Antibody Fv variants against magnesium-dependent phosphatase-1

The target was magnesium-dependent phosphatase-1 from the archaeal family Sulfolobaceae. The site spanned several helices and the neighbouring loops and strands, a surface mixing charged side chains, hydrophobic patches and accessible backbone.

Target sequence: MIKIVVFDADKTLWDHYNISIFKKPYKLINENSIEDSEGNRLTLFPEVRDTLKSLKDMGLFIGLATWNLPEKTYEILDLLKIREYFDIITSKDYPFKFIFIAEIIDKMREKGIYLKPDEIMFIDDRRVHFGNTWLYLGNIKCLEMWSDIIHHKQILEKIKSF

Starting Fv, heavy-chain and light-chain variable domains: VH: EVQLVQSGAEVKKPGESLKISCKGSGYDVDDINIGWVRQMPGKGLEWMGMIVYFNGATRYSPSFQGQVTISADKSITTAYLQWSSLKASDTAMYYCARIKGQQGGDDDDPWGQGTLVTVSS VL: DIVMTQTPLSSPVTLGQPASISCRSSQSVVEDNVYTFLSWLQQRPGQPPRLLIYKVSNRASGVPDRFSGSGAGTDFTLKISRVEAEDVGVYYCMQNDLGLYTFGGGTKVEIK

Structure prediction before any mutation:
């Protein structure tokens, strides 16, 4: 049974491909959309809030593993008021996603939560990250956003089927 | 509307086993976590641990780890708190509560009515 | 290992006057973004506890607007703007750390 769902951010939670190009200040356009000082804009995908809430209600942990600087990540999550859903965040300017998942596993273990690989679901829009995840971390349930799942509420169905 | 109904009061002797129950109604069994709370006579609240119905995961407070067992039967929406060998110091009121996620709930998180357990020689 | 310290332990209050209860966490979340929320519970004499405030400042359903919560970091406050007879009881703060909950020691509010 799944105990934690780990999300990527860009093109997985919101429609922008790379928030590392965003420049301060950021401002909320509406409850789901942010614009930066240069007119770059991102919008949460429609079902993201409801899906995150449903995962929390089920008692699952939610992690974030993102290739972005922490300051930028935290500020955007705070403006969108979705930071509260993430039990643990790894955000670094570093290209190897499996390292972030390993760090999540280690931090959860330090808190007395022991995760087997098959209890971890990892959702990323880029399948390229899955090979090393399996190679180094074991049989983690990796799902490609916009391929294995085409809208976020399907995550709940996948969790229940596995 | 979520309701939690606990099993009745218990009078036991030291060394006896006990399993008390918390039956829920009015909710989706996959969307609930049940916590257990001890209140010793005249004392404050103590968190014992919780169970996630969806996957059966449990997490115990360190002072209760190995002292009690928390379990659930999803088919009858019931959570359990169990001792293999009661001590006089286990005399207390025991509450179950629906605790939603990491925030300690939203605007509708009910508590059970309590189960008084008395352990005396 | 979070410890929640409540002050005062007892708060005798004249009807219609305010009451203020403090809760302090022994640890603040600095790194790794382990996000925790503080809640307040009310336990009237002879009754089970009930949720009063969640997510620091949100009133639970059916809670009168004379109750308010505030705070950040390690320091949190519950205020009752005008104490009524029905507010007699013990108040607890509660904090969650990844499914491990911790209660404060409680504050007894009573009418003097």
């Amino acid at each position: 049974m799944i105990k934690i769902v780990v999300f990527d951010a860009d093109k997985t939670l919101w429609d922008h491909y790379n928030i590392s190009i965003f420049k301060k200040p950021y401002k909320l356009i509406n409850e789901n959309s942010i614009e930066d000082s240069e007119g770059n804009r991102l919008t949460l995908f429609p079902e993201v809030r409801d899906t995150l809430k449903s995962l929390k209600d089920m008692g699952l942990f939610i992690g974030l593993a993102t290739w972005n600087l922490p300051e930028k990540t935290y500020e955007i999550l705070d403006l969108l008021k979705i930071r509260e859903y993430f039990d643990i965040i790894t955000s670094k300017d570093y290209p190897f996603k499996f390292i972030f998942i390993a760090e999540i596993i280690d931090k959860m273990r330090e808190k007395g939560i022991y995760l087997k690989p098959d209890e971890i679901m990892f959702i990323d829009d880029r399948r390229v990250h899955f090979g090393n995840t399996w190679l180094y971390l074991g049989n983690i349930k990796c799902l490609e956003m916009w391929s294995d799942i085409i809208h976020h509420k399907q995550i709940l169905e996948k969790i229940k089927s596995f | 509307e979520v309701q939690l109904v606990q099993s009745g009061a218990e009078v036991k002797k030291p060394g006896e086993s006990l399993k008390i129950s918390c039956k829920g109604s009015g909710y989706d069994v996959d969307d609930i976590n049940i916590g257990w709370v001890r209140q010793m006579p005249g004392k404050g609240l103590e968190w014992m641990g919780m169970i996630v119905y969806f996957n059966g995961a449990t997490r115990y407070s360190p002072s209760f780890q190995g002292q009690v067992t928390i379990s659930a039967d999803k088919s009858i929406t019931t959570a359990y708190l169990q001792w293999s060998s009661l001590k006089a110091s286990d005399t207390a009121m025991y509450y179950c509560a629906r605790i939603k996620g990491q925030q300690g709930g939203d605007d509708d998180d009910p508590w059970g009515q309590g189960t008084l357990v008395t352990v005396s020689s | 290992d979070i410890v929640m310290t409540q002050t005062p332990l007892s708060s005798p209050v004249t009807l219609g006057q305010p009451a203020s209860i403090s809760c302090r966490s022994s640890q603040s979340v600095v790194e790794d973004n382990v996000y925790t929320f503080l809640s307040w519970l009310q336990q009237r004499p002879g009754q089970p506890p009930r949720l009063l405030i969640y997510k620091v400042s949100n009133r639970a359903s059916g809670v009168p607007d004379r109750f308010s919560g505030s705070g950040a970091g390690t320091d949190f406050t519950l205020k009752i703007s005008r104490v009524e007879a029905e507010d007699v009881g013990v108040y607890y703060c509660m904090q969650n750390d990844l499914g491990l909950y911790t209660f404060g020691g409680g504050t007894k509010v009573e009418i003097k």

Residues were numbered sequentially along each chain, not by an antibody convention. All the structures and effects described here were computed, and none was checked by experiment. Each variant was compared with the baseline, meaning the best design up to that point.

1. With the starting Fv as the baseline, heavy-chain D31Y raised predicted affinity. The aspartate in CDR-H1 had only grazed target Asp57 and Met58, whereas the tyrosine lay against both and against Ser54. The ring probably covered this stretch of helix better, and it also removed a negative charge from beside target Asp57. The change was carried forward.

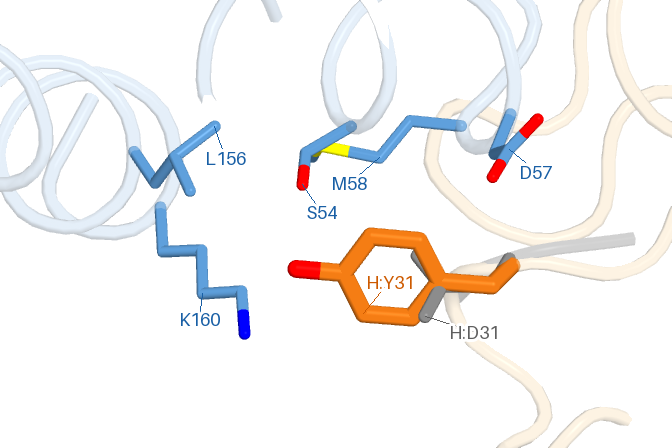
Heavy-chain D31Y, with the old side chain in gray, the new one in orange, and target Ser54, Asp57, Met58, Leu156 and Lys160 in blue. Each close-up shows one of several predicted models, with close polar atoms joined by dashes; a bond that most other predictions lack is treated as absent in the text.

2. Heavy-chain Y31F with light-chain Y35S seemed to leave predicted affinity about where it was. Phenylalanine covered the same target residues as tyrosine, suggesting that the ring mattered more than its hydroxyl. Light-chain position 35 traded packing against target Glu84 for hydrogen bonds to the backbone of target Phe86 and Asp87. Offsetting effects could not be excluded, and neither change was kept.

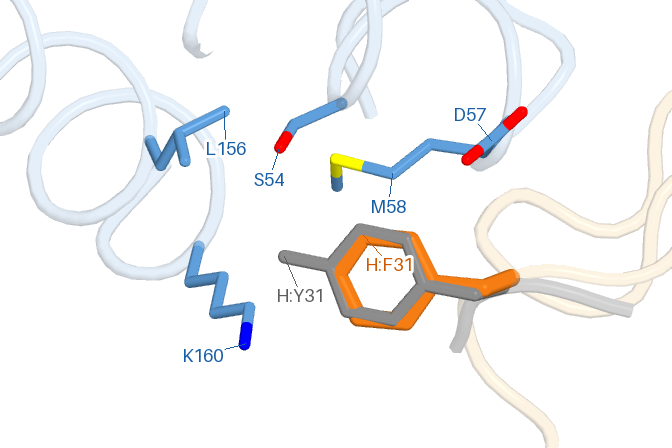
Heavy-chain Y31F beside target Ser54, Asp57 and Met58.

3. The variant with heavy-chain D30R and R59F was predicted to bind far less tightly than the baseline. Heavy-chain Asp30 had made only glancing contacts, but Arg59 in CDR-H2 had hydrogen-bonded to the backbone of target Lys111 and rested against Ile113. Phenylalanine cannot supply that bond. The variant could not be placed reliably on the target, however, so neither change could be singled out.

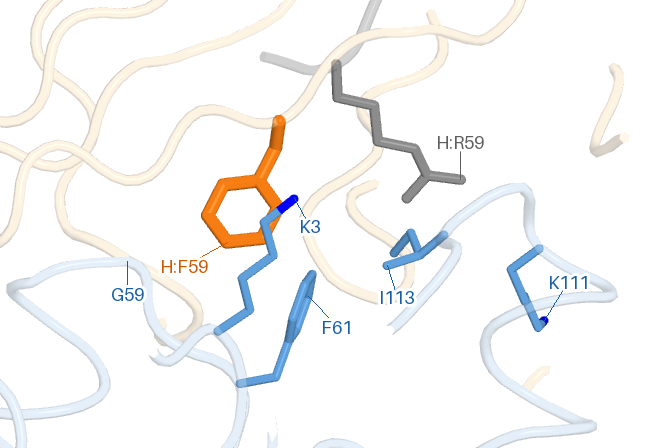
Heavy-chain R59F with target Phe61, Lys111 and Ile113.

4. After heavy-chain D30E, the Fv was expected to bind more loosely. Aspartate had just brushed target Asp57, Met58 and Lys160, while the longer glutamate formed a salt bridge with that lysine. CDR-L1 also gained backbone hydrogen bonds to target Asp87 and Ile89. These apparently favorable contacts did not explain the loss, and the aspartate stayed.

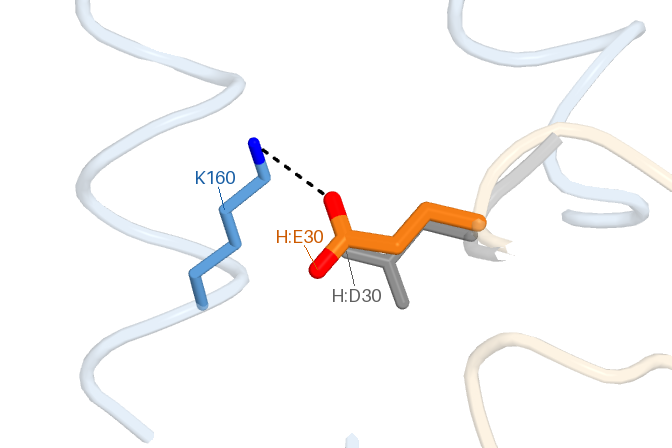
Heavy-chain D30E and target Lys160.

5. The short version for heavy-chain F54A with Q102W was far worse predicted binding. Heavy-chain Phe54 had sat among target Met58, Leu60, Ile159 and Lys160, while Gln102 in CDR-H3 had scarcely reached target Lys56. Alanine would leave that largely hydrophobic patch uncovered, and tryptophan might be hard to accommodate. With no dependable model of the complex, both explanations remained conjecture.

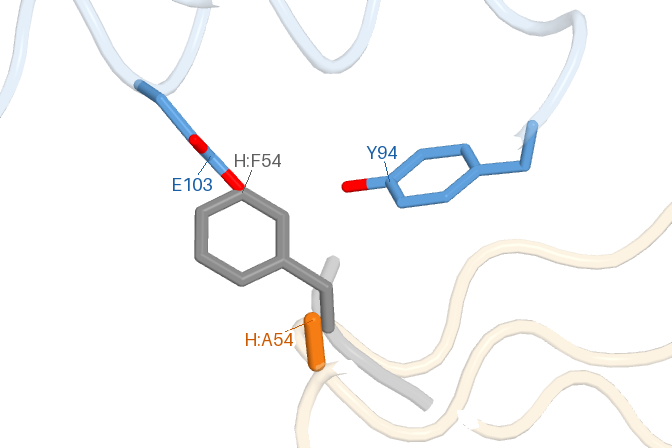
Heavy-chain F54A, with the old binder laid onto the new pose and target Tyr94 and Glu103 drawn.

6. Heavy-chain Y31V lowered the modelled affinity of this Fv. Valine still touched target Asp57 but gave up the contacts tyrosine had made with Ser54 and Met58. A new backbone hydrogen bond between heavy-chain Gly101 and target Lys56 apparently did not compensate. Position 31 seemed to need the reach of a ring as well as hydrophobic character, and the tyrosine remained.

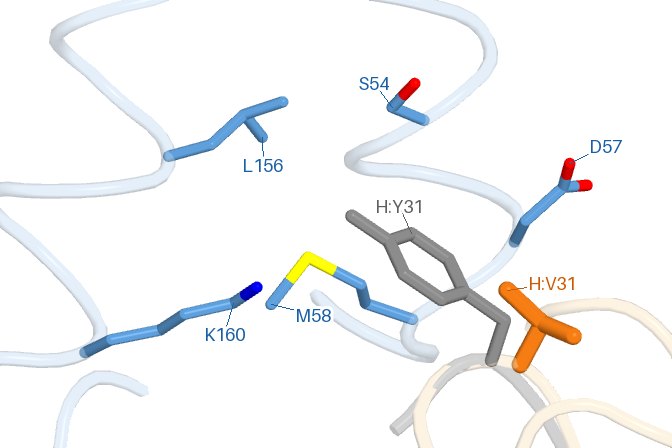
Heavy-chain Y31V with target Ser54, Asp57 and Met58.

7. Relative to the baseline, heavy-chain V52H sharply lowered predicted affinity. The valine in CDR-H2 had rested on target Gly59, where the lack of a side chain allows a close approach to the backbone. The histidine variant gave no trustworthy binding arrangement, plausibly because its larger ring did not fit that space.

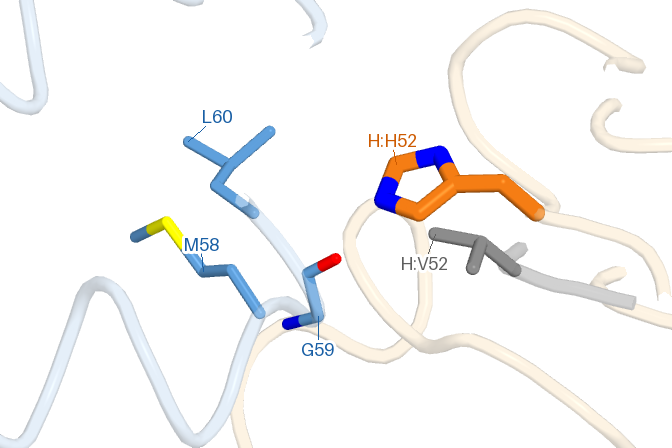
Heavy-chain V52H with target Met58, Gly59 and Leu60.

8. Heavy-chain I32S with Q102Y appeared to leave predicted affinity higher. Where isoleucine had hardly met target Asp57, serine formed a backbone-to-backbone hydrogen bond with it, perhaps because the smaller side chain let CDR-H1 settle closer. The tyrosine turned a marginal contact with target Lys56 into proper packing, as a ring can along the hydrocarbon part of a lysine. The contributions were not separated, and both changes entered the baseline.

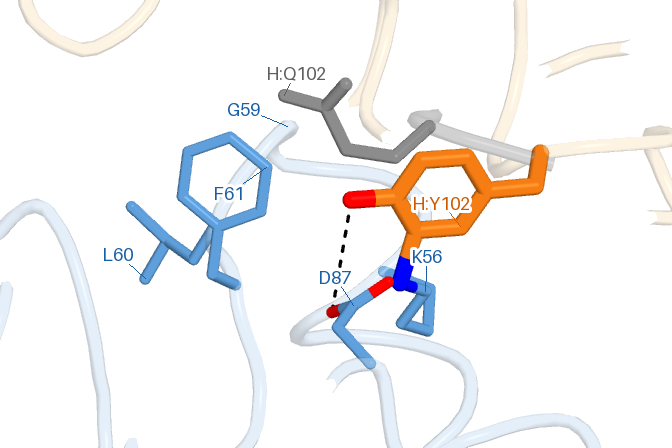
Heavy-chain Q102Y with target Lys56, Gly59, Leu60, Phe61 and Asp87.

9. The light-chain V34T variant was expected to bind about as well as the baseline. Valine in CDR-L1 had only skimmed target Asp87, and threonine made no persistent target contact. Swapping a methyl for a hydroxyl presumably mattered little at a position so lightly engaged. The baseline kept its valine.

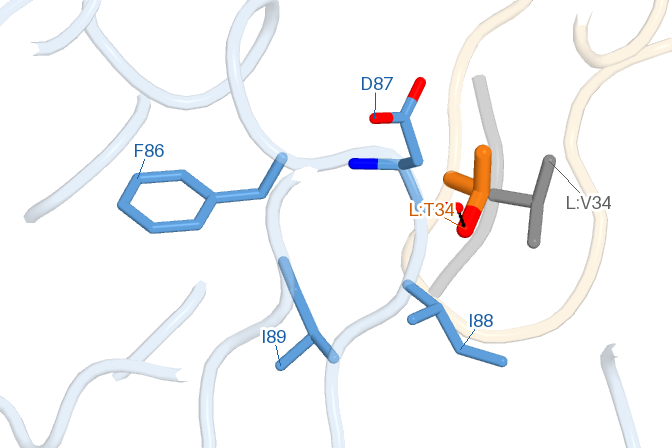
Light-chain V34T with target Phe86, Asp87, Ile88 and Ile89.

10. After heavy-chain Y102V and light-chain L98Y, the Fv was predicted to bind much more loosely. Heavy-chain position 102 moved from target Lys56 to Gly59. In CDR-L3, tyrosine kept leucine's contacts with target Asp87 and Lys111 but lost the hydrophobic Phe61 and Ile113. CDR-H1 also lost hydrogen bonds to target Asp57 and Lys160, so the pair seemed to disturb the fit well beyond the changed positions. Neither was retained.

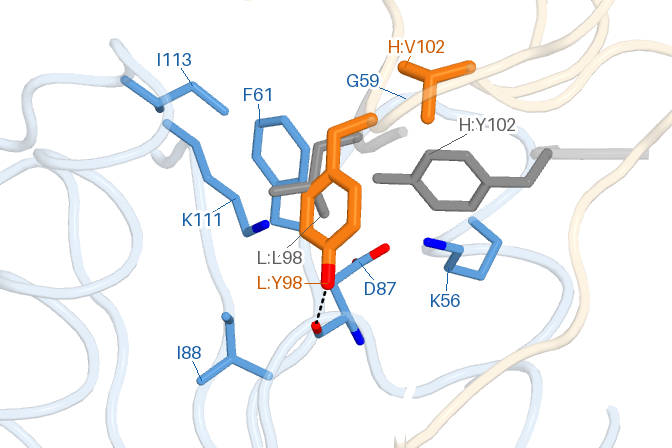
Light-chain L98Y and heavy-chain Y102V with target Lys56, Gly59, Phe61, Asp87, Lys111 and Ile113.

11. For heavy-chain S32N, the prediction in short was little or no change. Asparagine lost the backbone hydrogen bond to target Asp57, while CDR-H3 gained contacts with target Lys56, Gly59 and Leu60. Either that bond was worth little or the new packing made up for it. Serine stayed in the baseline.

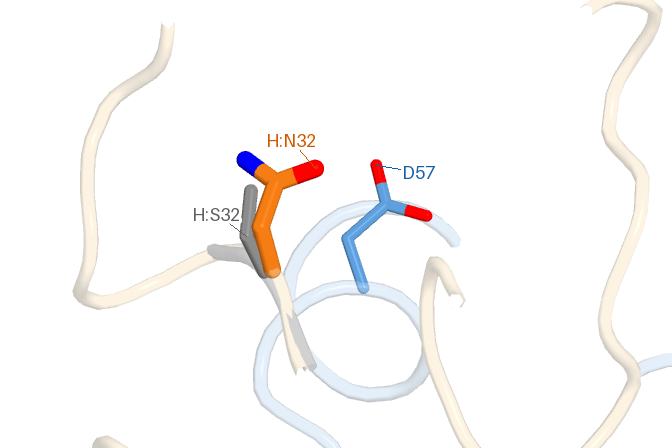
Heavy-chain S32N and target Asp57.

12. The computed effect of heavy-chain Y31A with F54L was to lower affinity. Alanine held only target Asp57, losing Ser54, Met58 and a hydrogen bond to Lys160. Leucine kept target Met58 and Leu60 but no longer reached Met1, Ile159 or Lys160. Heavy-chain Asp30 picked up a salt bridge to target Lys160, which apparently could not replace the surface the rings had covered. Both aromatic residues were kept.

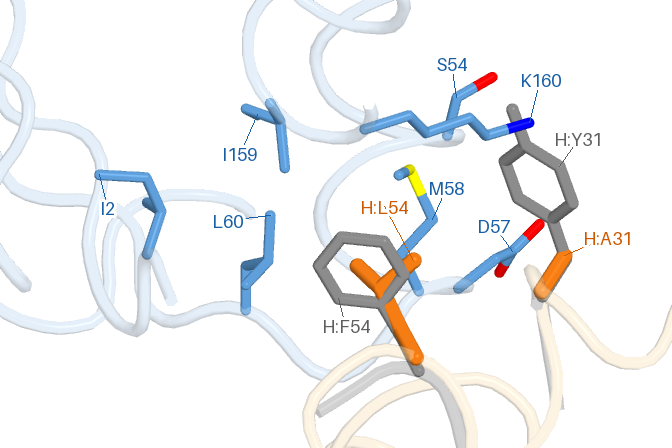
Heavy-chain F54L and Y31A with target Ser54, Asp57, Met58, Leu60, Ile159 and Lys160.

13. Heavy-chain V52T kept predicted affinity at about the baseline level. Threonine sat against target Gly59 just as valine had. The two share a compact, branched shape, so taken with the histidine result this suggested that size mattered more here than polarity. The change was not carried forward.

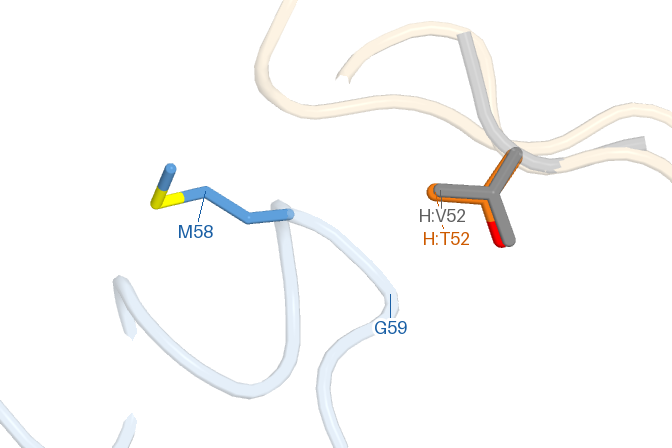
Heavy-chain V52T beside target Met58 and Gly59.

14. Light-chain N33F with V34T seemed to leave modelled affinity higher. Asparagine had hydrogen-bonded to the backbone of target Ile89; phenylalanine instead lay against target Ile88, Lys107 and Lys111, and light-chain Asp32 took over the backbone pairing with Ile89. Threonine now contacted target Arg83 and Phe86, hydrogen-bonding to the latter's backbone. Light-chain Glu31 and Leu98 also reached target Tyr74 and Met108, respectively. Since V34T alone had been neutral, the phenylalanine probably reseated CDR-L1, possibly with help from the threonine. Both changes joined the baseline.

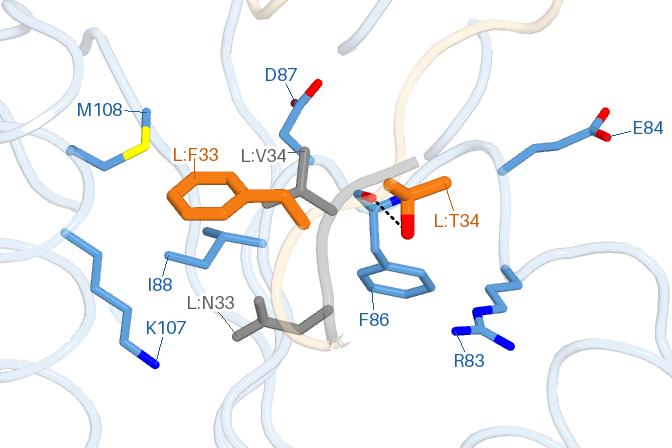
Light-chain N33F and V34T with target Arg83, Phe86, Ile88, Lys107 and Met108.

15. The variant with heavy-chain F54I and light-chain K55N was predicted to bind far less tightly than the baseline. It removed both the ring lying on target Met58, Leu60, Ile159 and Lys160 and the CDR-L2 lysine that had formed a salt bridge with target Glu84. No convincing complex emerged, so the cost could have come from either side of the interface or from both.

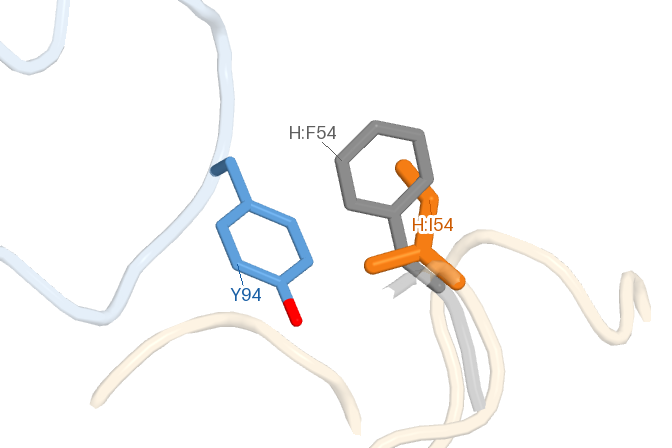
Heavy-chain F54I, with the old binder superimposed on the new pose and target Tyr94 drawn.

16. After heavy-chain K100N and light-chain L98K, the Fv was expected to bind more loosely. Asparagine lost the salt bridge to target Asp57, although it also removed a like charge from near target Lys53. The new light-chain lysine hydrogen-bonded to the backbone of target Asp87 but gave up Phe61 and Lys111, and light-chain Asp32 lost its salt bridge to target Lys107. Lost charge pairing and a charge placed in a hydrophobic patch were both plausible causes. Neither change was kept.

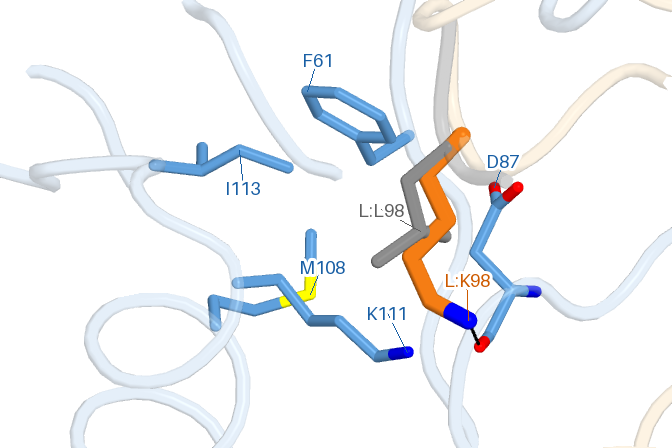
Light-chain L98K with target Phe61, Asp87, Met108, Lys111 and Ile113.

17. In brief, light-chain D32L with T34N gave far worse predicted binding. The aspartate had paired with target Lys107 and the backbone of Ile89, while the threonine had engaged target Arg83 and Phe86. Leucine cannot form the salt bridge, and asparagine might have altered how the loop sat, but the variant's placement was too uncertain to tell. The baseline stood.

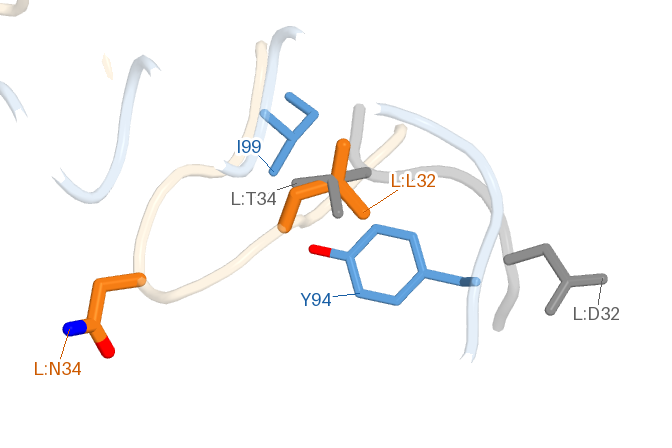
Light-chain D32L and T34N, with the old binder laid onto the new pose and target Tyr94 and Ile99 drawn.

The best design overall was variant 14, carrying heavy-chain D31Y, I32S and Q102Y and light-chain N33F and V34T. It was predicted to bind far better than the starting Fv, and its interface was modelled with confidence.

Final Fv: VH: EVQLVQSGAEVKKPGESLKISCKGSGYDVDYSNIGWVRQMPGKGLEWMGMIVYFNGATRYSPSFQGQVTISADKSITTAYLQWSSLKASDTAMYYCARIKGYQGGDDDDPWGQGTLVTVSS VL: DIVMTQTPLSSPVTLGQPASISCRSSQSVVEDFTYTFLSWLQQRPGQPPRLLIYKVSNRASGVPDRFSGSGAGTDFTLKISRVEAEDVGVYYCMQNDLGLYTFGGGTKVEIK

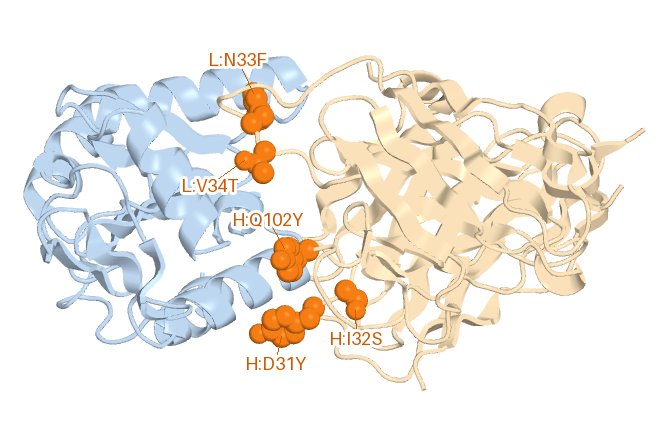
The whole final complex, with the target in pale blue, the Fv in pale orange and the side chains that differ from the start as orange spheres.

On the heavy chain, the predictions favored an aromatic ring at position 31 over target Ser54, Asp57 and Met58, and a compact valine or threonine at 52 against target Gly59. They also favored phenylalanine at 54 on the patch around target Leu60 and Ile159, though it was only ever replaced alongside another change. Heavy-chain position 32 accepted serine or asparagine. Tyrosine suited heavy-chain position 102, but its partner was less certain, since in the final model it met target Glu84 and Tyr85 instead of Lys56.

On the light chain, the predictions favored Phe33 with Thr34, in a loop hydrogen-bonded to the target backbone at Phe86 and Ile89, and Leu98 against target Phe61, Met108 and Ile113. Around this packing, the best model paired heavy-chain Lys100 with target Asp57, heavy-chain Arg59 with the backbone of target Lys111, and light-chain Asp32, Lys55 and Asp97 with target Lys107, Glu84 and Lys111, respectively. None of these polar contacts was tested alone.

The clearest things to avoid, by these predictions, were aspartate or valine at heavy-chain 31, histidine at heavy-chain 52 and glutamate at heavy-chain 30, despite its added salt bridge. Paired changes that removed heavy-chain Phe54, Arg59 or Lys100, or light-chain Asp32, Lys55 or Leu98, were also consistently disfavored.